# Reading a KOW domain surface, one substitution at a time

The target is a KOW domain-containing protein from Clostridia, and the binder is an antibody Fv, with each chain numbered sequentially from its first residue.

Target sequence: MLRRGTVVVSLKGHDQGTLMCVLGVNEKAVLVCDGRERKLSKPKSKNPKHIRPLDRYLSEEQLRTDKQIRKALKLIAEE

Starting binder, heavy and light chains: VH: QVQLVQSGSEVKKPGASVKVSCKASGYTFTDYVLSWVRQAPGQGLEWMGWIVVDNGVTKYGNNLQGRVTVTTDTSTATAYMEVRSLTSDDTAVYYCARLASSTFTLSLDVWGQGTLVTVSS VL: DVVMTQSPLSLPVTLGQPASISCRSSQSRLPPNVLVSRNWFQQRPGQSPRRLIYKISNRASGVPDRFSGSGSGTTFTLKISRVEAEDVGIYYCMQQRVSQSTFGQGTKVEIK

Here is the predicted structure of the unmutated complex.
């Protein structure tokens, strides 16, 4: 369910209601970014309880740059 | 048959609390978000809050000033909404409604029948 | 907080004629990745609300094709191509976000 490229929505915190994409998953945390406040170079660790996957995925091409991530997430948010 | 069945009408005095139940059937209760919406007589719809059933995360409307608590009992597939410190302004029909998915991309697709709460002074 | 403004608030319509209801969201300065869903509900006299349109233009299951939705930006519209007697009731727009769900004031549709 959660993997690199998964699009998630935040349920809690300053970023509540925003879309982000997953960069990596380990046993205790999900690393996310949005290409805006949480850039590829400095992703945020999120509690899995505070996010929900949308069953949408970014390709590795879309994950290459913050700009590509912002464009992809904007399109999904407006659907 | 997806259904949300609510508890019966109630009459309360100012200062009391009310707890309305909402029993779900015909679907996997823990896969969804439940919202509570109220409607004062002759007035429009006002959102009160939601709960993500599988993990208990909640959000409440600002207009309720911390007086509302939403909970669930997954063993009975029942959601509860409590309003404390009632005033006459809380007289309304209270609805539970299911968000069509846990992702907030879809809207309220199934509504309970409503519960009239009358606060008489 | 978001305000959803419906127009008109009262809509007397001749049977068989078209009806149109608009809704405007007050909030236009969201970050571009905020998830927003825009919807229409019908409440017939004495009944619970019923979903008509979700995500601006998608009809819910069981909703007749005389109902349609459209919109862009902060404005979206519900249209009934030919009003029938069963369409009497109050219609609400709604904007769904994680942070809040906001309903419009309602539009009362009546047969004149």
């Amino acid at each position: 369910m959660l993997r690199r490229g998964t699009v998630v929505v935040s349920l809690k915190g300053h970023d509540q209601g925003t879309l982000m994409c997953v960069l990596g998953v380990n046993e205790k945390a999900v690393l996310v970014c949005d290409g805006r406040e949480r850039k590829l170079s400095k992703p945020k660790s999120k509690n899995p309880k505070h996010i929900r996957p949308l069953d949408r995925y970014l390709s590795e091409e879309q994950l290459r740059t913050d700009k590509q991530i912002r464009k992809a997430l904007k399109l999904i948010a407006e659907e | 048959q997806v259904q949300l069945v609510q508890s019966g009408s109630e009459v309360k005095k100012p200062g009391a609390s009310v707890k309305v139940s909402c029993k779900a059937s015909g679907y996997t209760f823990t896969d969804y978000v439940l919202s509570w919406v109220r409607q004062a007589p002759g007035q429009g719809l006002e959102w009160m809050g939601w709960i993500v059933v599988d993990n208990g995360v909640t959000k409440y409307g600002n207009n309720l000033q911390g007086r509302v608590t939403v909970t669930t009992d997954t063993s009975t597939a029942t959601a509860y909404m409590e309003v404390r410190s009632l005033t006459s302004d809380d007289t309304a029909v209270y609805y539970c409604a299911r968000l069509a998915s846990s992702t907030f991309t879809l809207s309220l697709d199934v509504w309970g029948q409503g519960t009239l709460v009358t606060v008489s002074s | 907080d978001v305000v959803m403004t419906q127009s008109p608030l009262s809509l007397p319509v001749t049977l068989g004629q078209p009806a149109s209801i608009s809704c405007r969201s007050s909030q236009s300065r969201l970050p571009p990745n905020v998830l927003v869903s825009r919807n229409w509900f019908q409440q017939r006299p004495g009944q619970s609300p019923r979903r008509l349109i979700y995500k601006i233009s998608n009809r819910a299951s069981g909703v007749p094709d005389r109902f349609s939705g459209s919109g862009s930006g902060t404005t979206f519209t519900l249209k009934i191509s030919r009003v029938e007697a069963e369409d009497v009731g109050i219609y609400y727009c709604m904007q769904q976000r994680v942070s809040q769900s906001t309903f419009g004031q309602g539009t009362k549709v009546e047969i004149k």

The structures and the changes in binding described here were all computed, and none was measured.

## Heavy-chain CDR-H2, near R52 and K49

The first step combined heavy-chain D54A and N55T with light-chain S99T. Heavy-chain D54 formed a salt bridge with target R52. Its neighbor N55 lay against target K49 and hydrogen-bonded to that residue's backbone, while light-chain S99 only grazed target Q16.

With D54A, N55T and S99T together, the binder is expected to bind far less tightly, so the starting design remained the current lead. A54 lost the salt bridge, and T55 kept its contact with K49 but not the hydrogen bond. T99 did settle against Q16. Alanine has no charge to offer an arginine, which probably explains part of the loss, though the three substitutions were not separated.

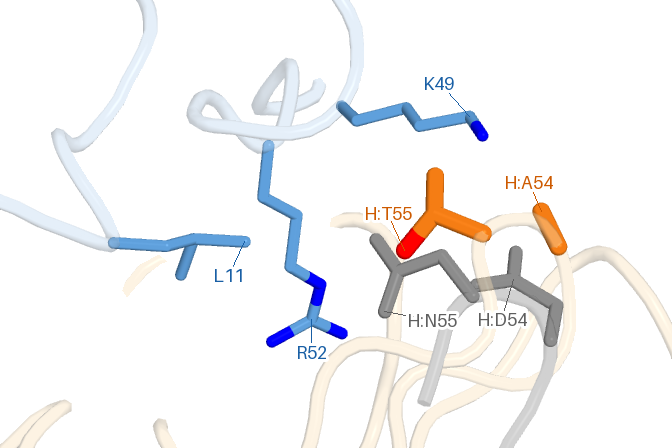
Heavy-chain D54A and N55T near target L11, K49 and R52, with old side chains in gray, new ones in orange and the target in blue. Dashes in these pictures mark polar contacts in a single prediction; only those that persist from model to model count as bonds in the text.

## Light-chain CDR-L1, along the G17–L19 strand

The next step joined heavy-chain V52I to light-chain N33G and L35V. Heavy-chain V52 had slight contact with target L11 and R52. Light-chain N33 was bonded to target L19 twice over, backbone to backbone and from its side chain to the L19 backbone. Light-chain L35 paired with the backbone of target G17 and rested against V9 and L19.

For V52I, N33G and L35V, the model expects binding to fall sharply, and the lead was kept. No dependable placement of this variant emerged, so its contacts cannot be read. Glycine has no side chain to hydrogen-bond with, a plausible contributor, but the blame cannot be divided among the three.

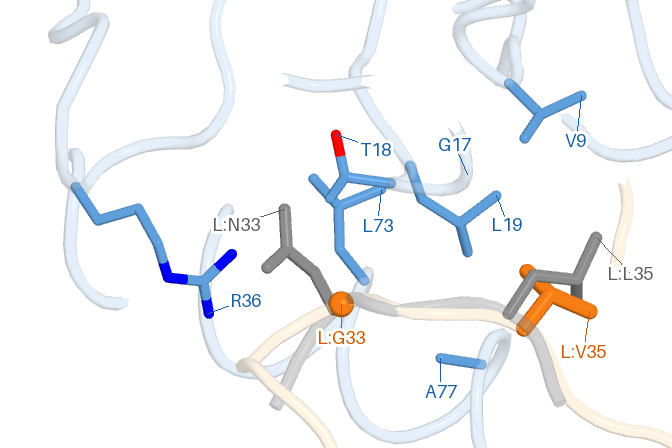
Light-chain N33G and L35V beside target V9, G17, T18, L19, R36, L73 and A77.

## Heavy-chain CDR-H3, facing R52

This step paired heavy-chain S102P with light-chain A60S. S102 sat at the edge of target R52 with little real contact, and A60, in CDR-L2, did not engage the target.

Basically, S102P with A60S pushes predicted binding upward, and the pair was carried forward. The backbone of P102 now hydrogen-bonded to R52, and heavy-chain V57 came to rest against target K12. S60 still made no lasting contact. Proline's stiffness may have helped hold the loop near R52, although A60S was never tested apart from it.

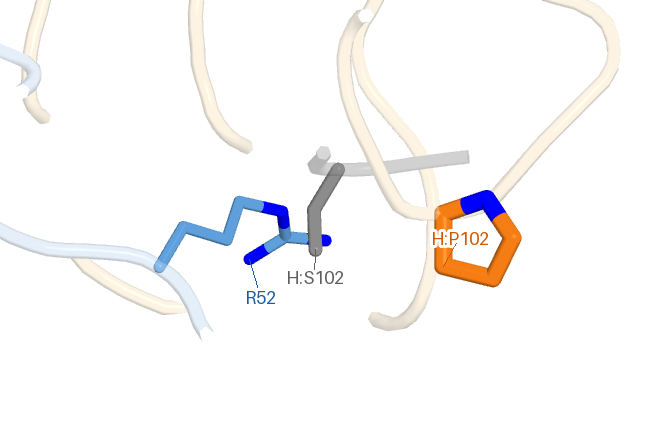
Heavy-chain S102P next to target R52.

## Light-chain CDR-L1 and CDR-L3, around G17

Light-chain V34L was tried alone. In the current lead, V34 brushed target G17, T18 and A77 without settling firmly on any of them.

The V34L variant is predicted to bind the target better, and it became the current lead. L34 rested against G17, and heavy-chain K59 regained contact with Q16. At the same time, the heavy chain gave up a backbone hydrogen bond from D31 to R52 and the contact between V52 and R52. Leucine's larger nonpolar side chain probably covers the strand better than valine's did, enough to outweigh those losses.

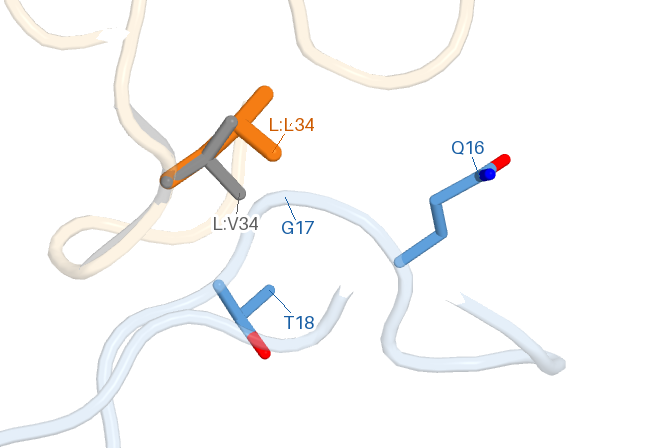
Light-chain V34L over target Q16, G17 and T18.

The following step changed three light-chain residues: P31A, L35I and V98M. P31 lay at the fringe of target R36. L35 held its place on V9 and L19, with its backbone bond to G17, and V98 covered L11, Q16 and G17.

For the P31A, L35I and V98M variant, binding to the target probably deteriorates, so the V34L design stayed in front. I35 preserved all of L35's contacts, and M98 even reached further, to V9 and S10. Heavy-chain K59 lost Q16, while light-chain K55 gained E79. The contacts do not account for the decline.

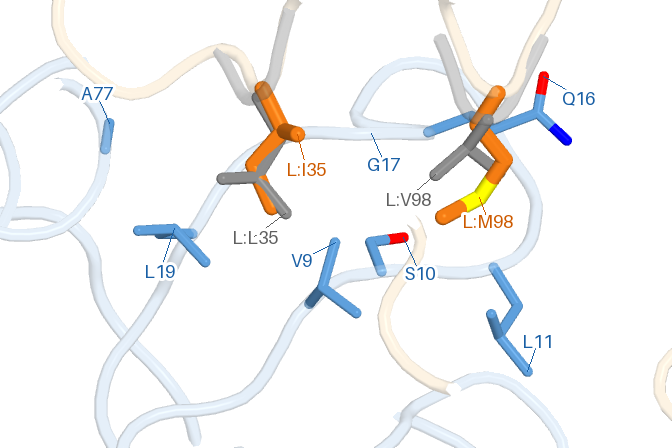
Light-chain L35I and V98M among target V9, S10, L11, Q16, G17, L19 and A77.

## The CDR-H3 tip, over P53 and L54

Heavy-chain T103D was another substitution made alone. T103 had light contact with target P53 and L54, where a strand runs into a loop.

With T103D, the binder is expected to bind far less tightly, and the lead did not change. D103 kept only a slight touch on L54. Beside it, F104 left L11 for V9 and R52, and light-chain N33 moved against T18. A negative charge is a poor match for the nonpolar side chains of P53 and L54, which may be part of the reason.

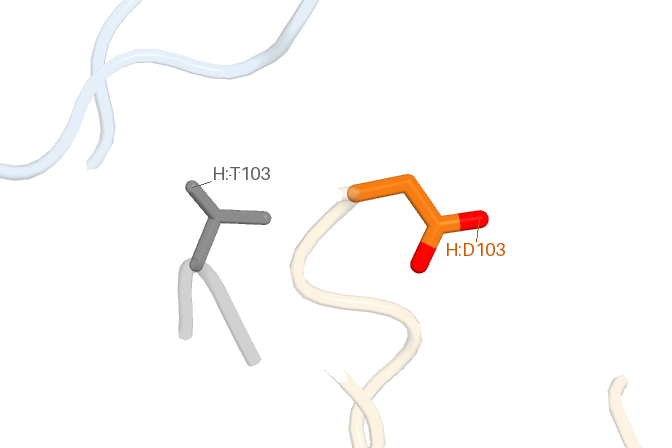
Heavy-chain T103D, with the old binder laid onto the new pose and no target residue close enough to be drawn.

Next came heavy-chain L99F with light-chain R97M. Both positions belong to CDR3 loops, yet neither L99 nor R97 had lasting contact with the target.

For L99F and R97M, the model expects binding to hold at about the same level, and the substitutions were not adopted. F99 and M97 stayed clear of the target too. Elsewhere, the D31 backbone bond to R52 returned and the contact between K59 and Q16 disappeared. Residues this far from the surface would be expected to matter little.

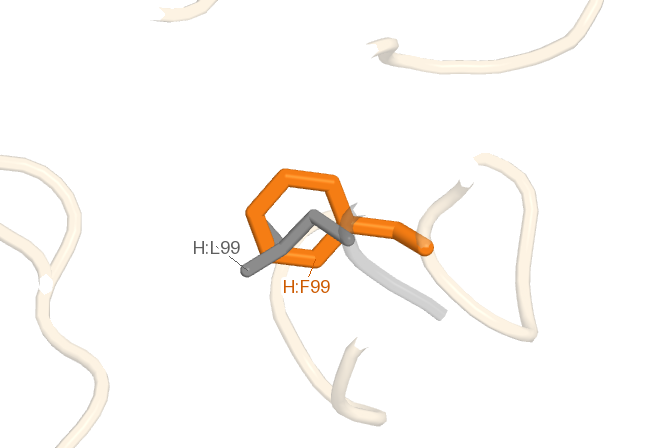
Heavy-chain L99F, at a position with no target residue close enough to be drawn.

## Light-chain N33 and its surroundings

This step put together heavy-chain P102L and light-chain N33L. P102 was by now only lightly in contact with R52, while N33 still held L19 through both its backbone and its side chain.

Basically, P102L with N33L pushes predicted binding far downward, and the lead was retained. L102 touched R52 as lightly as before. L33 kept the backbone pairing with L19 and spread over D34, L73 and K74, but the side-chain hydrogen bond was gone, and light-chain P32 lost K74. Leucine's side chain cannot hydrogen-bond, so its added nonpolar contact may not have paid for that loss.

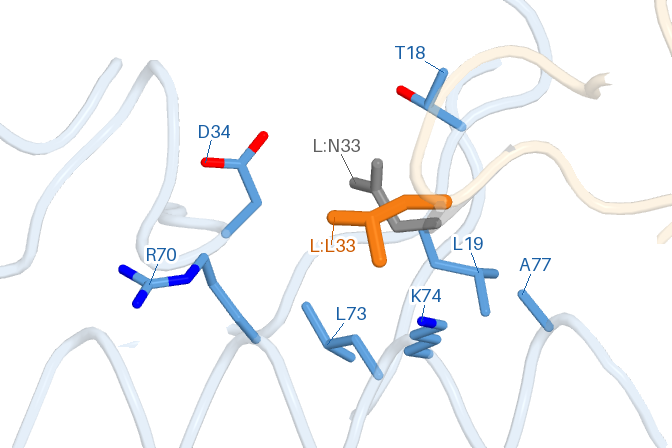
Light-chain N33L near target T18, L19, D34, R70, L73, K74 and A77.

Then heavy-chain V52A and P102Q were combined with light-chain S99Y. V52 had slight contact with L11 and R52, P102 had slight contact with R52, and S99 rested on Q16.

The V52A, P102Q and S99Y variant is predicted to bind the target far worse, and it was set aside. Y99 gained contact with L11 and a hydrogen bond to its backbone. However, A52 no longer reached the target, F104 moved from L11 to L54, and both K59 and light-chain V98 lost Q16. The bulky tyrosine may have crowded its neighbors away from L11 and Q16, but the companion substitutions leave this uncertain.

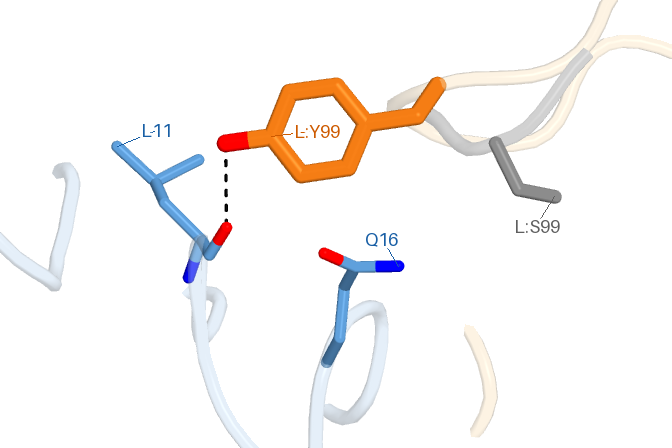
Light-chain S99Y at target L11 and Q16, with the old binder laid onto the new pose.

The next trio was heavy-chain N55Q with light-chain N33W and V98Y. N55 bonded to the backbone of K49, N33 to that of L19, and V98 lay across L11, Q16 and G17.

For the N55Q, N33W and V98Y variant, binding to the target probably deteriorates badly, and the lead stood. The model could not place the binder reliably, so no new contacts can be described. Three larger side chains arriving together in a fitted interface may simply have been too much to accommodate.

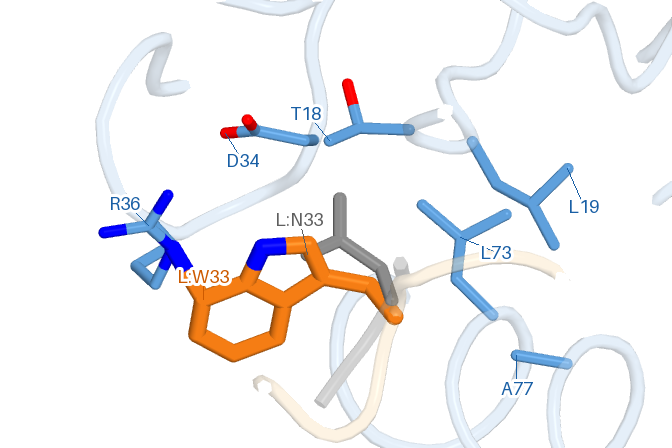
Light-chain N33W against target T18, L19, D34, R36, L73 and A77.

## Both chains across the interface

Heavy-chain T103V was then joined with light-chain P32Q. T103 sat lightly by P53 and L54, and P32 rested on the side chains of R36 and K74.

With T103V and P32Q, the binder is expected to bind far less tightly, and neither was kept. V103 shifted to a faint contact with R52, and Q32 held K74 but lost R36. Valine is nonpolar, so charge cannot be the whole story at position 103. The contacts do not show which substitution did more harm.

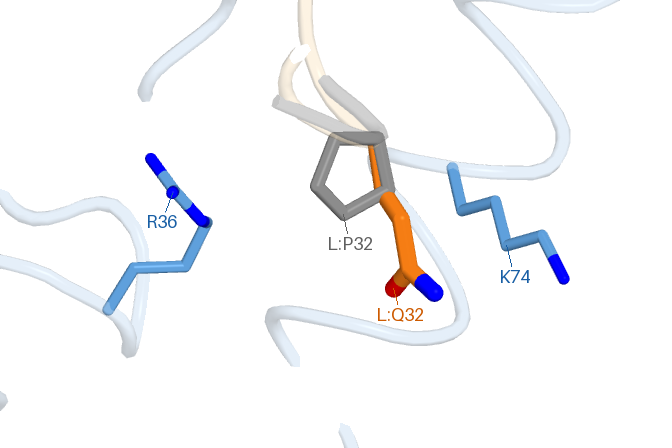
Light-chain P32Q beside target R36 and K74.

Another step brought together heavy-chain V52D, light-chain N33L and light-chain V98S. The residues replaced were V52, near L11 and R52; N33, bonded to L19; and V98, on L11, Q16 and G17.

For V52D, N33L and V98S, the model expects binding to fall sharply, leaving the lead in place. Its pose was too uncertain to interpret. Serine offers less nonpolar surface than valine, a possible weakness opposite L11, but any of the three could have contributed.

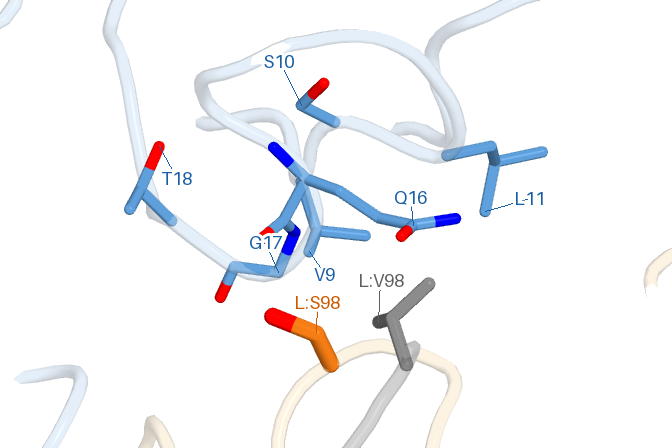
Light-chain V98S laid onto the earlier design's pose, near target V9, S10, L11, Q16, G17 and T18.

Heavy-chain V57A and T103Y were next combined with light-chain L35V. V57 lay against K12 and K49, T103 skimmed P53 and L54, and L35 covered V9 and L19.

Basically, V57A, T103Y and L35V together push predicted binding far downward, and the lead was unchanged. Y103 did gain firmer contact with L54. But A57 kept only a trace of contact, with L11, V35 lost V9, and N55 lost its bond to the K49 backbone. The smaller side chains at 57 and 35 probably left nonpolar surface uncovered.

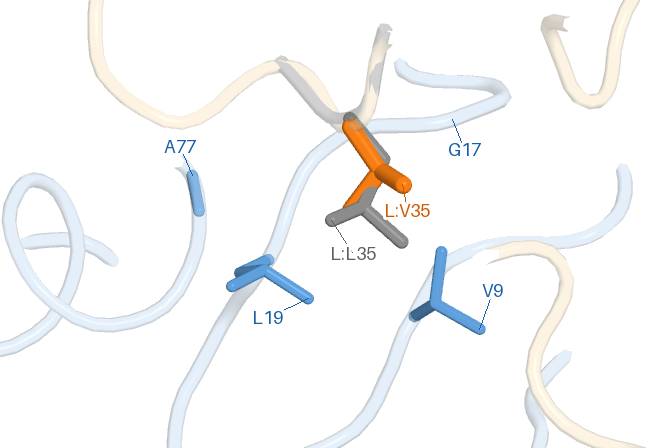
Light-chain L35V by target V9, G17, L19 and A77.

## CDR-H1 and the outer positions

This step gathered heavy-chain D31T and L108I with light-chain N58K. In the current lead, none of D31, L108 and N58 had lasting contact with the target.

The D31T, L108I and N58K variant is predicted to bind the target better, and all three were carried forward. The backbone of T31 hydrogen-bonded to R52, V52 rested against R52 again, and light-chain K55 reached E79. I108 and K58 still touched nothing. The extra contacts around R52 may have helped, but D31 had made the same backbone bond in earlier designs, so threonine's own role is unclear.

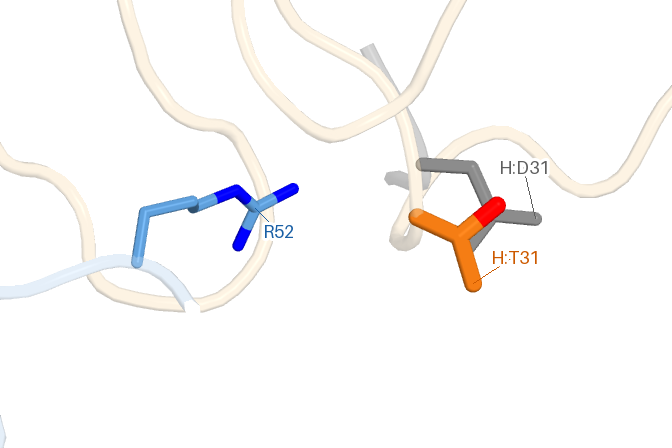
Heavy-chain D31T near target R52.

Heavy-chain V57F was then paired with light-chain N33G. V57 now covered L11, K12 and K49, and N33 lay against T18 as well as holding L19 through both its hydrogen bonds.

For the V57F and N33G variant, binding to the target probably deteriorates badly, and it was not adopted. F57 exchanged K49 for H50, and N55 also lost its contact with K49. G33 kept only its backbone pairing with L19, while P32 lost K74. The missing asparagine side chain probably contributed, alongside the disturbance near K49.

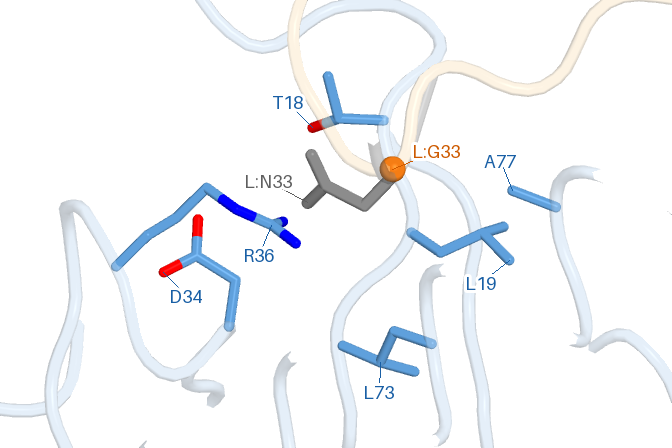
Light-chain N33G by target T18, L19, D34, R36, L73 and A77.

The best design overall was therefore the one that added D31T, L108I and N58K to S102P, A60S and V34L. It is predicted to bind far better than the starting design, with a confidently modeled interface.

Final binder, heavy and light chains: VH: QVQLVQSGSEVKKPGASVKVSCKASGYTFTTYVLSWVRQAPGQGLEWMGWIVVDNGVTKYGNNLQGRVTVTTDTSTATAYMEVRSLTSDDTAVYYCARLASPTFTLSIDVWGQGTLVTVSS VL: DVVMTQSPLSLPVTLGQPASISCRSSQSRLPPNLLVSRNWFQQRPGQSPRRLIYKISKRSSGVPDRFSGSGSGTTFTLKISRVEAEDVGIYYCMQQRVSQSTFGQGTKVEIK

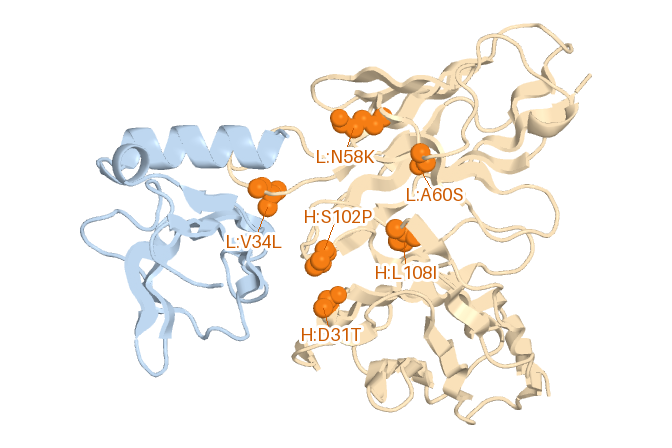
The whole final complex, with the target in pale blue, the binder in pale orange and the side chains that differ from the start as orange spheres.

## What this target wants from a binder

The predictions favor a light chain that lines up along the target's G17–L19 strand. Position 33 appears to want asparagine: glycine, leucine and tryptophan all appeared in much weaker variants, though always with companions. Position 34 has the clearest lesson, since leucine beat valine when tested alone. Leucine at 35 and valine at 98 suit the nonpolar surface around V9, L11 and L19, and every variant that altered them was predicted to be weaker, again in combination.

On the heavy chain, R52 is the center. The predictions favor keeping D54 for its opposite charge, with backbone hydrogen bonds from positions 31 and 102. Proline is the best-supported choice at 102, though it arrived together with A60S. N55 and a mid-sized nonpolar residue at 57 suit the K49 side, where both alanine and phenylalanine at 57 came with large losses. Threonine should stay at 103: aspartate alone was costly there, and valine and tyrosine fared no better in company.

What to avoid, then, is acid over P53 and L54, the loss of the side-chain hydrogen bond to L19, and contact gained by pushing neighbors out of place. Larger side chains often found new contacts here without any predicted gain in binding.